# Mutations in a nanobody designed against a HicA-family toxin

The target was a HicA-family addiction module toxin from a Chloroflexota bacterium.

Target sequence: MLISEARAVAKRDNRVDAMRRNPSSVRFDDLCRLLEDHGFTMRPHSGGSHRVFRHPQLADNLSIPERRPAVRAVYVKKALRAIDAIEEE

Starting nanobody, numbered sequentially along the chain: QVQLQESGGGLVQPGGSLRLSCAASGSISSRNVMGWYRQTPGNQRELVATINSGGETAYADSLKGRFTISRENAENTVYLQMNSLKPEDTAIYYCKYRDFITLTESTKYWGQGTQVTVSS

This is the structural model for those sequences.
């Protein structure tokens, strides 16, 4: 998703709302795609159970454990809070 | 407490270049993000570029290819190189410093702004 000012016509991200309502049913691939659409970059896998995301507006890594069939809700909520912290305006 | 000192603004002809500087001083932490925003009268401040302490950058899409943000961590200084300037780049440019307490919580500091005017 965009980090740019090209969002003059604001577009609500329904996936964020859906994941907030049901954080226990979020697939890892869907969460990764959401994060990347919001300007996060997934770092190359360097071992371990977590995938690391970076965003230029955050000082620290966002670390999310890969898990099937779904990411644990606490990490989905952490990712959504990280998206909320991104200043798009 | 962080203080920001902006410099490098001024009057320039279309097609010209300027380099803005912002030096941060005070209680500087390694967990910071610096950036540039700009504002024209009657409008909200808009993002221009950000850079974190690891050197990762982001730019507003409308400015791609013309502006470059960089930083010198030893001096806690961020720069904005602005090339191929157009009259629509005329604005007050503000330095912003975010000092992160947690992954998502930060304290935000703004500079006083520096005027950039591109004459038509």
């Amino acid at each position: 998703m965009l980090i740019s000012e090209a969002r003059a016509v604001a577009k609500r991200d329904n996936r964020v709302d859906a994941m907030r309502r049901n954080p226990s049913s979020v697939r890892f691939d869907d969460l990764c795609r959401l994060l990347e659409d919001h300007g996060f970059t997934m770092r190359p896998h360097s071992g371990g159970s977590h995938r690391v995301f970076r965003h230029p507006q955050l000082a620290d890594n966002l670390s999310i454990p890969e898990r099937r069939p779904a990411v644990r809700a606490v990490y989905v909520k952490k990712a959504l809070r990280a998206i909320d912290a991104i200043e798009e305006e | 407490q962080v203080q920001l000192q902006e410099s490098g603004g001024g009057l320039v002809q279309p097609g010209g270049s300027l380099r803005l500087s912002c030096a941060a001083s005070g209680s500087i932490s390694s967990r910071n993000v610096m950036g540039w925003y700009r504002q024209t009268p009657g409008n909200q401040r808009e993002l221009v570029a950000t850079i974190n302490s690891g050197g990762e950058t982001a730019y507003a899409d409308s400015l791609k290819g013309r502006f470059t943000i960089s930083r010198e961590n030893a001096e806690n200084t961020v720069y904005l190189q602005m090339n191929s300037l157009k009259p629509e780049d005329t604005a007050i440019y503000y330095c912003k410093y975010r000092d992160f307490i947690t992954l998502t919580e930060s304290t935000k500091y703004w500079g006083q702004g520096t005027q950039v005017t591109v004459s038509s």

All structures and binding effects described here were computed, and none was measured experimentally.

## R31K and E56D

Applied to the starting binder, R31K and E56D were predicted to be roughly neutral for binding. In CDR1, K31 kept the arginine's salt bridge to target D60 and also packed against it. In CDR2, the shorter D56 remained paired with target R54 and reached P56, while binder N52 gained a hydrogen bond to the target's H55 backbone. Preserving the charges probably explained the tolerance. The starting sequence remained the working design.

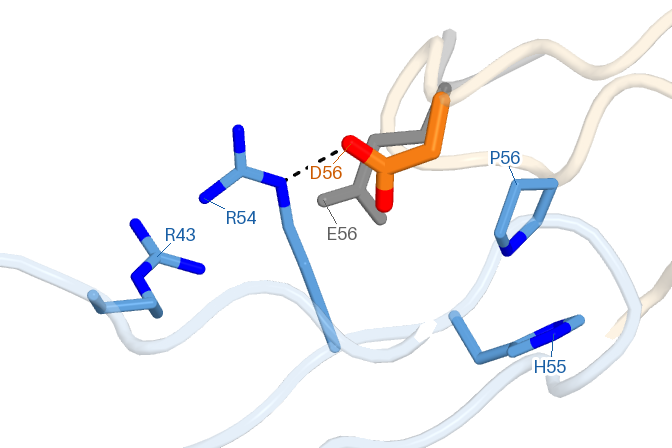
E56D near target R54, H55 and P56, with the old side chain in gray, the new one in orange and target residues in blue. These views use one predicted model apiece and draw its polar contacts as dashes; a bond that most other predictions lack is treated as absent in the text.

## R98G and T102V

Predicted binding with R98G and T102V, both in CDR3, worsened sharply, and no reliable complex was obtained. R98 had formed a salt bridge with target E87 and a hydrogen bond to the A85 backbone, which glycine has no side chain to reproduce. T102 had made no consistent target contact, so losing the arginine was the likelier cause. Neither mutation was kept.

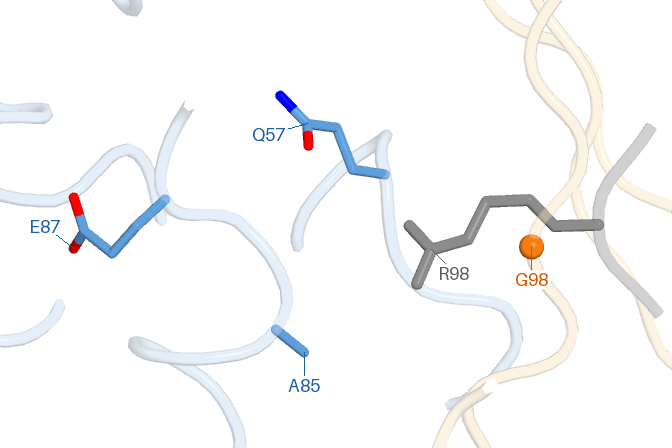
R98G with target Q57, A85 and E87.

## T50Y and N52S

Carrying T50Y and N52S in CDR2, the binder was predicted to bind worse than the working design. Originally, T50 lay against target Q57 and N52 hydrogen-bonded to the target's L58 backbone. The candidate docked differently: Y50 met target A6, V9 and A10 and hydrogen-bonded to D13, while S52 only grazed E5 and A6. Added bulk at 50 or shorter reach at 52 may have disfavored the original site. The pair was dropped.

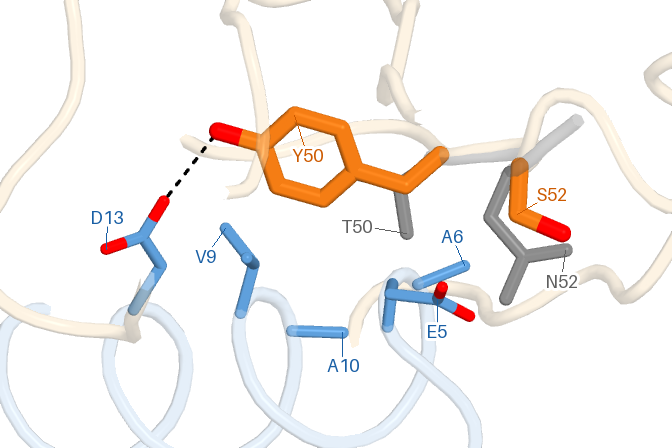
T50Y and N52S near target E5, A6, V9, A10 and D13, with the earlier binder overlaid on the new pose.

## R31N and E56D

With R31N and E56D, predicted binding moved downward, and the working design was unchanged. D56 again paired with target R54 and packed on P56, but the neutral N31 lost the salt bridge to target D60 and only brushed A59 and D60. This candidate differed from R31K with E56D solely at position 31, suggesting that a long, positive side chain there suited the target's aspartate.

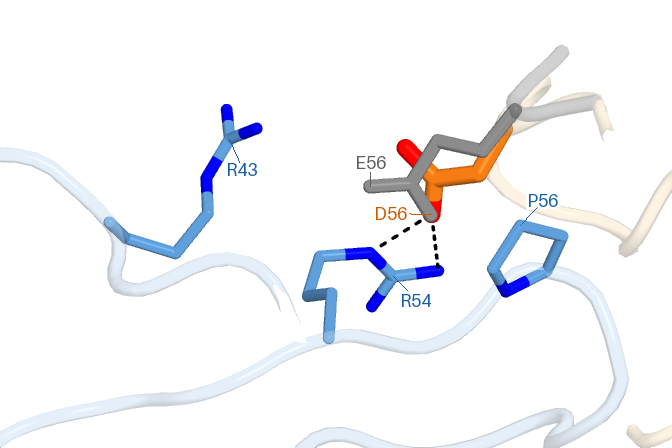
E56D with target R43, R54 and P56.

## T104V

In the T104V variant, predicted recognition of the target was about equal to that of the working design. Valine resembles threonine in shape, with a methyl replacing the hydroxyl, and this CDR3 residue rested on the same helical target residues as before: R81, A82 and A85. The hydroxyl appeared dispensable, but the mutation was not adopted at this stage.

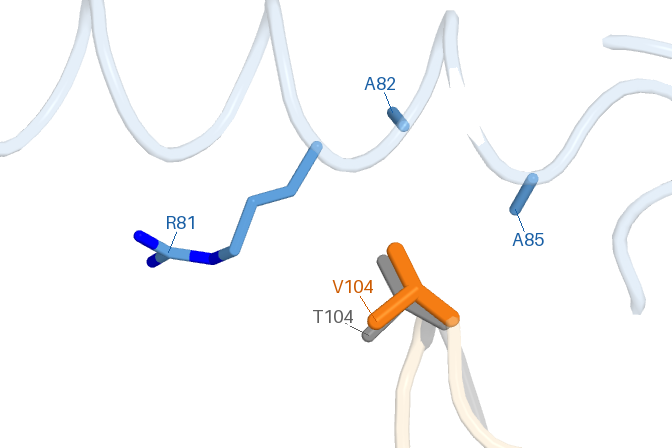
T104V with target R81, A82 and A85.

## E56D and A58L

E56D and A58L, compared with the working design, produced tighter predicted binding. In CDR2, alanine 58 had touched only target P56, whereas leucine extended to Q57. D56 kept the salt bridge to target R54 and added packing on P56. Binder N52 gained the hydrogen bond to the H55 backbone, and R98 lost its bond to A85. Earlier candidates containing E56D had not improved, so fuller coverage by leucine was a plausible cause, although A58L was not tested alone. This became the working design.

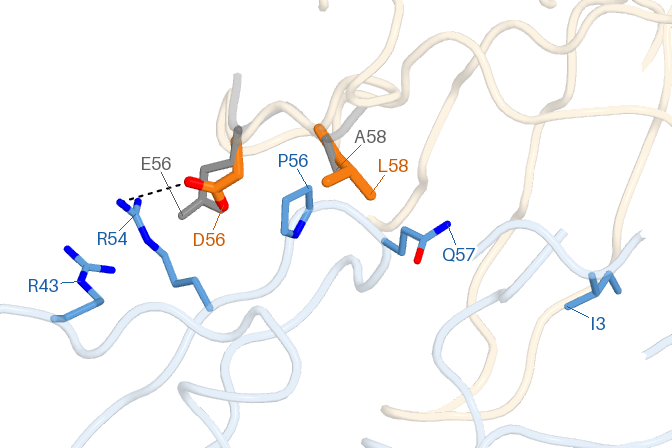
E56D and A58L with target R43, R54, P56 and Q57.

## N52D

Applied to this binder, N52D was predicted to be severely detrimental, leaving no dependable docking arrangement. N52 in CDR2 had packed on target P56 and hydrogen-bonded to the backbone of target H55 and L58. Aspartate is similar in size but cannot donate hydrogen bonds through its charged side chain. Losing the amide donor and placing a negative charge near backbone carbonyls probably caused the decline. N52 was retained.

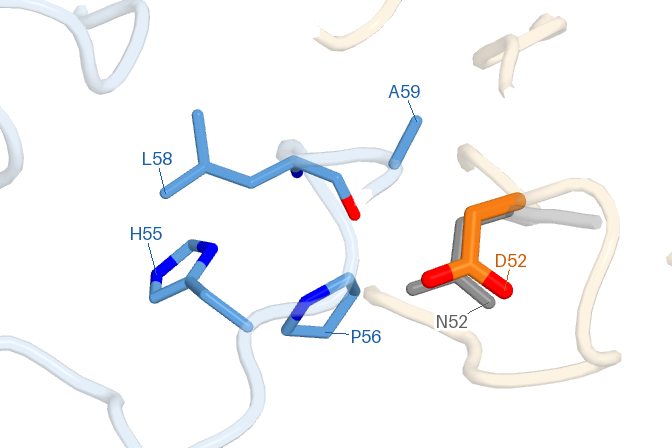
N52D near target H55, P56, L58 and A59, with the variant overlaid on the earlier pose.

## L58F and F100Y

Predicted binding with L58F and F100Y deteriorated greatly, and the complex could not be modelled with confidence. Binder L58 had covered target P56 and Q57, while F100 in CDR3 had lain against target L58 and A59. A rigid ring at 58 may have crowded the target loop, or the tyrosine hydroxyl may have been ill suited to a nonpolar contact. These effects could not be separated, and both mutations were discarded.

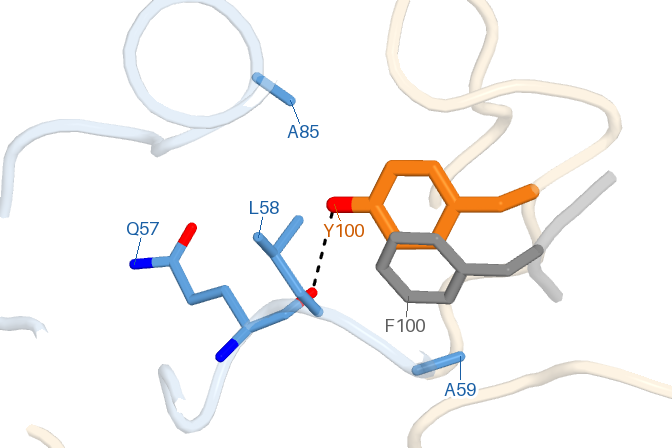
F100Y with target Q57, L58, A59 and A85.

## T104V on the E56D and A58L background

Carrying T104V, the binder was now predicted to bind better than the working design. Position 104 still contacted target R81, A82 and A85, and binder V33 lost its contact with target A59. A nonpolar side chain may suit the alanine-rich helix face, but the contacts did not explain why the same mutation had been neutral earlier. V104 was carried forward.

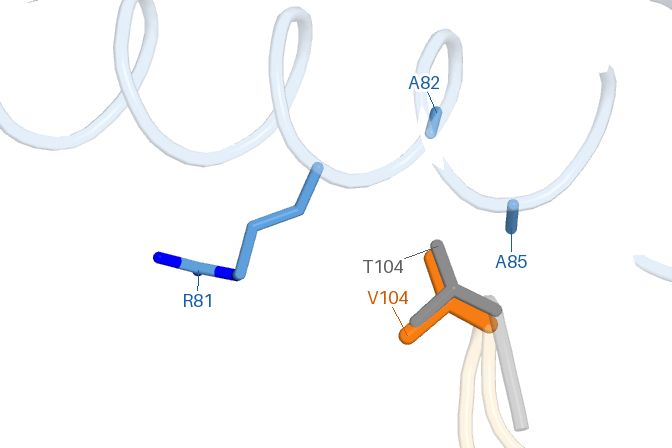
T104V beside target R81, A82 and A85.

## T50Y and R98H

For T50Y with R98H, the predicted change in binding was steeply downward, with no trustworthy placement on the target. In the working design, T50 only skimmed target P56 and Q57. R98 by now hydrogen-bonded to the target's Q57 backbone and formed its salt bridge with E89 instead of E87. Histidine, shorter and mostly uncharged, was unlikely to replace it, and Y50 may have added crowding. The candidate was set aside.

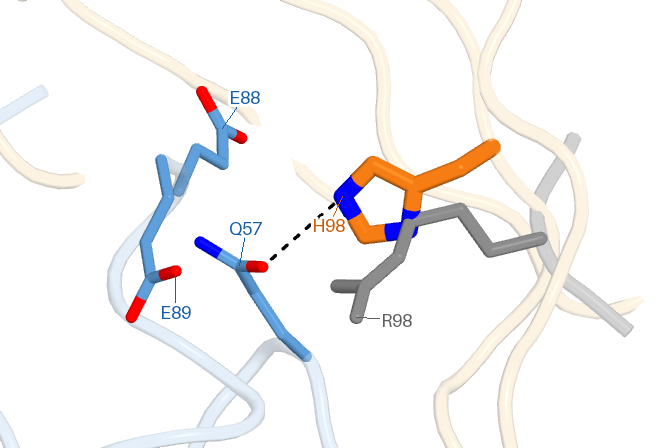
R98H with target Q57, E88 and E89.

## N32W and L103W

In the variant with N32W and L103W, predicted recognition was poorer than in the working design. In CDR1, W32 made only marginal contact with target A59, as asparagine had. In CDR3, W103 kept leucine's contacts with target D60 and K78 and added L62 and A82. However, binder D56 no longer packed on target R54, nor V104 on R81, so the added bulk may have shifted the binder. Neither tryptophan was kept.

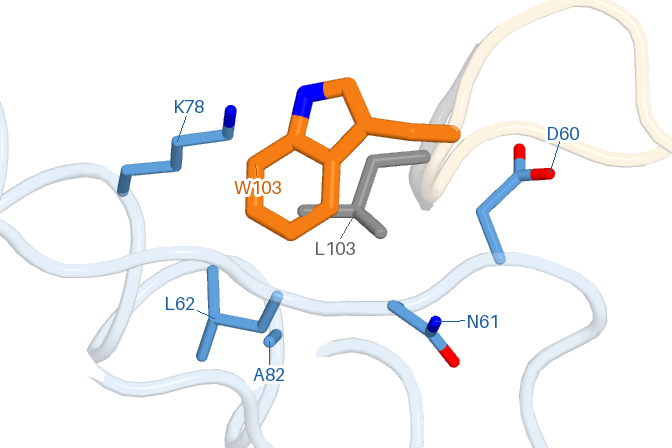
L103W with target D60, L62, K78 and A82.

## L103Q

L103Q, compared with the working design, produced looser predicted binding and was not adopted. Glutamine stayed against target K78 but lost contact with D60, and binder R98 and K108 lost their salt bridges to target E89. A flexible, polar side chain probably seated CDR3 less firmly than leucine did.

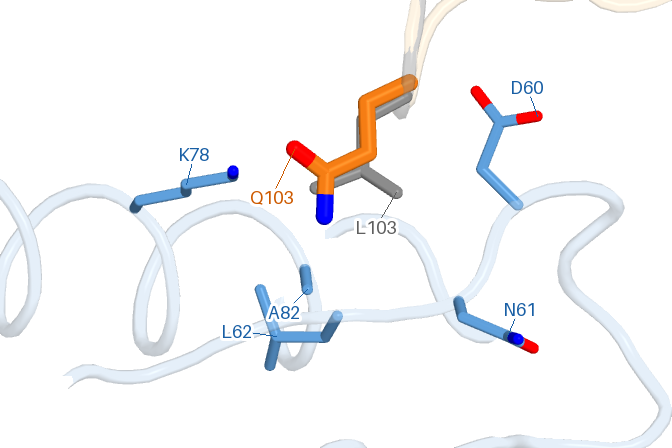
L103Q with target D60, L62, K78 and A82.

## R31S and D56N

Applied together, R31S and D56N were predicted to be strongly detrimental to binding. S31 made a hydrogen bond to target D60 in place of the salt bridge, and N56 lost target R54, keeping only P56. Binder N52 also lost its H55 backbone bond and its packing on P56. Added contacts from binder V33 to target A59 and binder L103 to target L62 did not compensate. Removal of the complementary charges was the likely cause, and the working design stood.

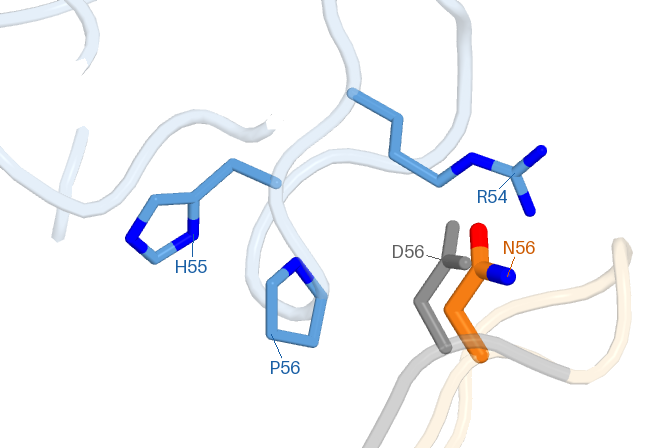
D56N with target R54, H55 and P56.

## R98E and F100I

Predicted binding with R98E and F100I worsened drastically, and no credible bound structure emerged. R98E put a negative charge where arginine had paired with target E89, probably turning attraction into repulsion. F100I removed the ring that had covered target L58 and A59, which may also have contributed. Both were rejected.

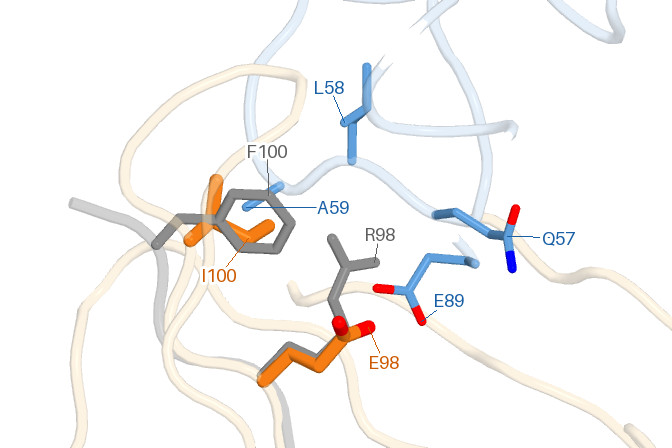
F100I and R98E near target Q57, L58, A59 and E89, with the variant overlaid on the earlier pose.

## R98A and K108R

Carrying R98A and K108R, the binder was predicted to bind far worse than the working design, and its position on the target was uncertain. Both original CDR3 residues had formed salt bridges with target E89. K108R conserved the charge, whereas alanine could provide neither that pairing nor R98's hydrogen bond to the Q57 backbone. Loss of R98 was again the more probable explanation, and the pair was not kept.

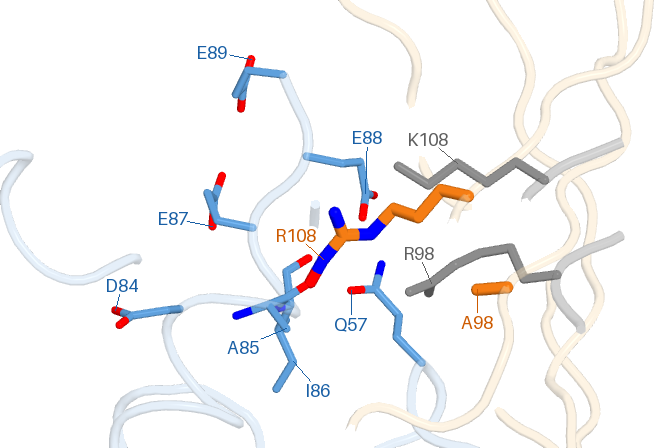
K108R and R98A with target Q57 and the stretch from D84 to E89.

## D99S and L103Y

With D99S and L103Y in CDR3, predicted binding moved upward. Y103 preserved leucine's packing on target D60 and K78 and added a hydrogen bond to the K78 backbone. Tyrosine may have offered both nonpolar surface and a well-placed hydroxyl without tryptophan's bulk. Position 99 had no persistent target contact before or after, but removing its negative charge could have helped indirectly, so the gain could not be assigned to either mutation. Both entered the working design.

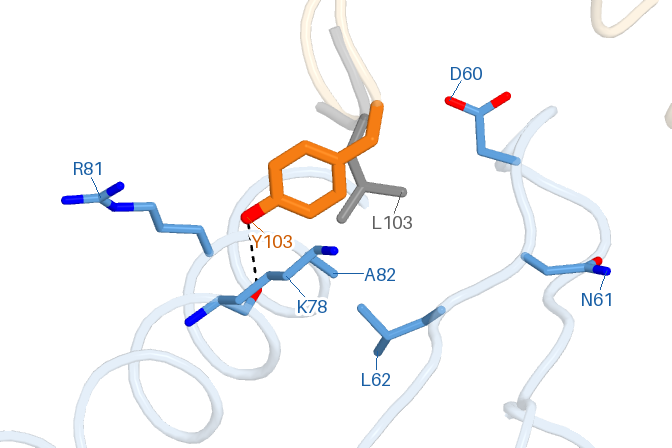
L103Y with target D60, L62, K78, R81 and A82.

## Final design

The best design overall carried E56D, A58L, D99S, L103Y and T104V. It was predicted to bind far better than the starting nanobody, with a confidently modelled interface.

Final sequence: QVQLQESGGGLVQPGGSLRLSCAASGSISSRNVMGWYRQTPGNQRELVATINSGGDTLYADSLKGRFTISRENAENTVYLQMNSLKPEDTAIYYCKYRSFITYVESTKYWGQGTQVTVSS

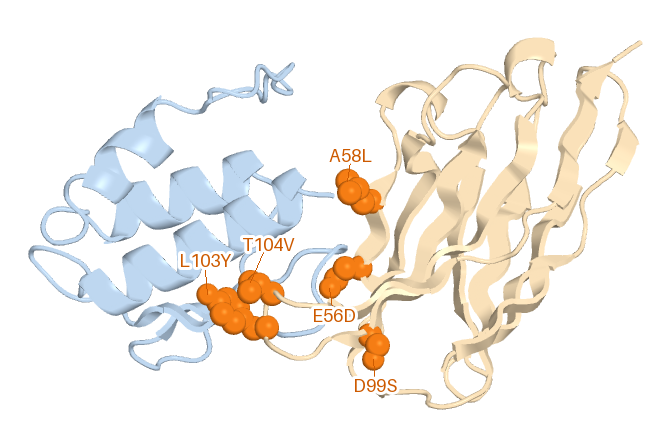
The final complex, with the target in pale blue, the binder in pale orange and side chains that differ from the start as orange spheres.

## What the predictions favor for this target

The predictions favored complementary charges around the target's R54 to D60 loop and its acidic tail. The binder was best served by arginine or lysine at 31 facing target D60, an acid at 56 facing R54, and R98, supported by K96 and K108, facing E89. They also favored the N52 amide for hydrogen bonding to the loop's backbone.

For packing, the preferred binder residues were leucine at 58 on target P56 and Q57, phenylalanine at 100 on target L58 and A59, and valine at 104 on target A82 and A85. At 103, tyrosine, accompanied by S99, combined packing on target D60 and K78 with a backbone hydrogen bond.

The predictions argued against aspartate at 52, glutamine at 103 and neutralizing the charges at 31 and 56. Every candidate that replaced R98 had far worse predicted binding, although each carried another mutation. Candidates with aromatic residues at 50 or 58, or tryptophans at 32 and 103, also fared worse, with the same uncertainty about which mutation was responsible.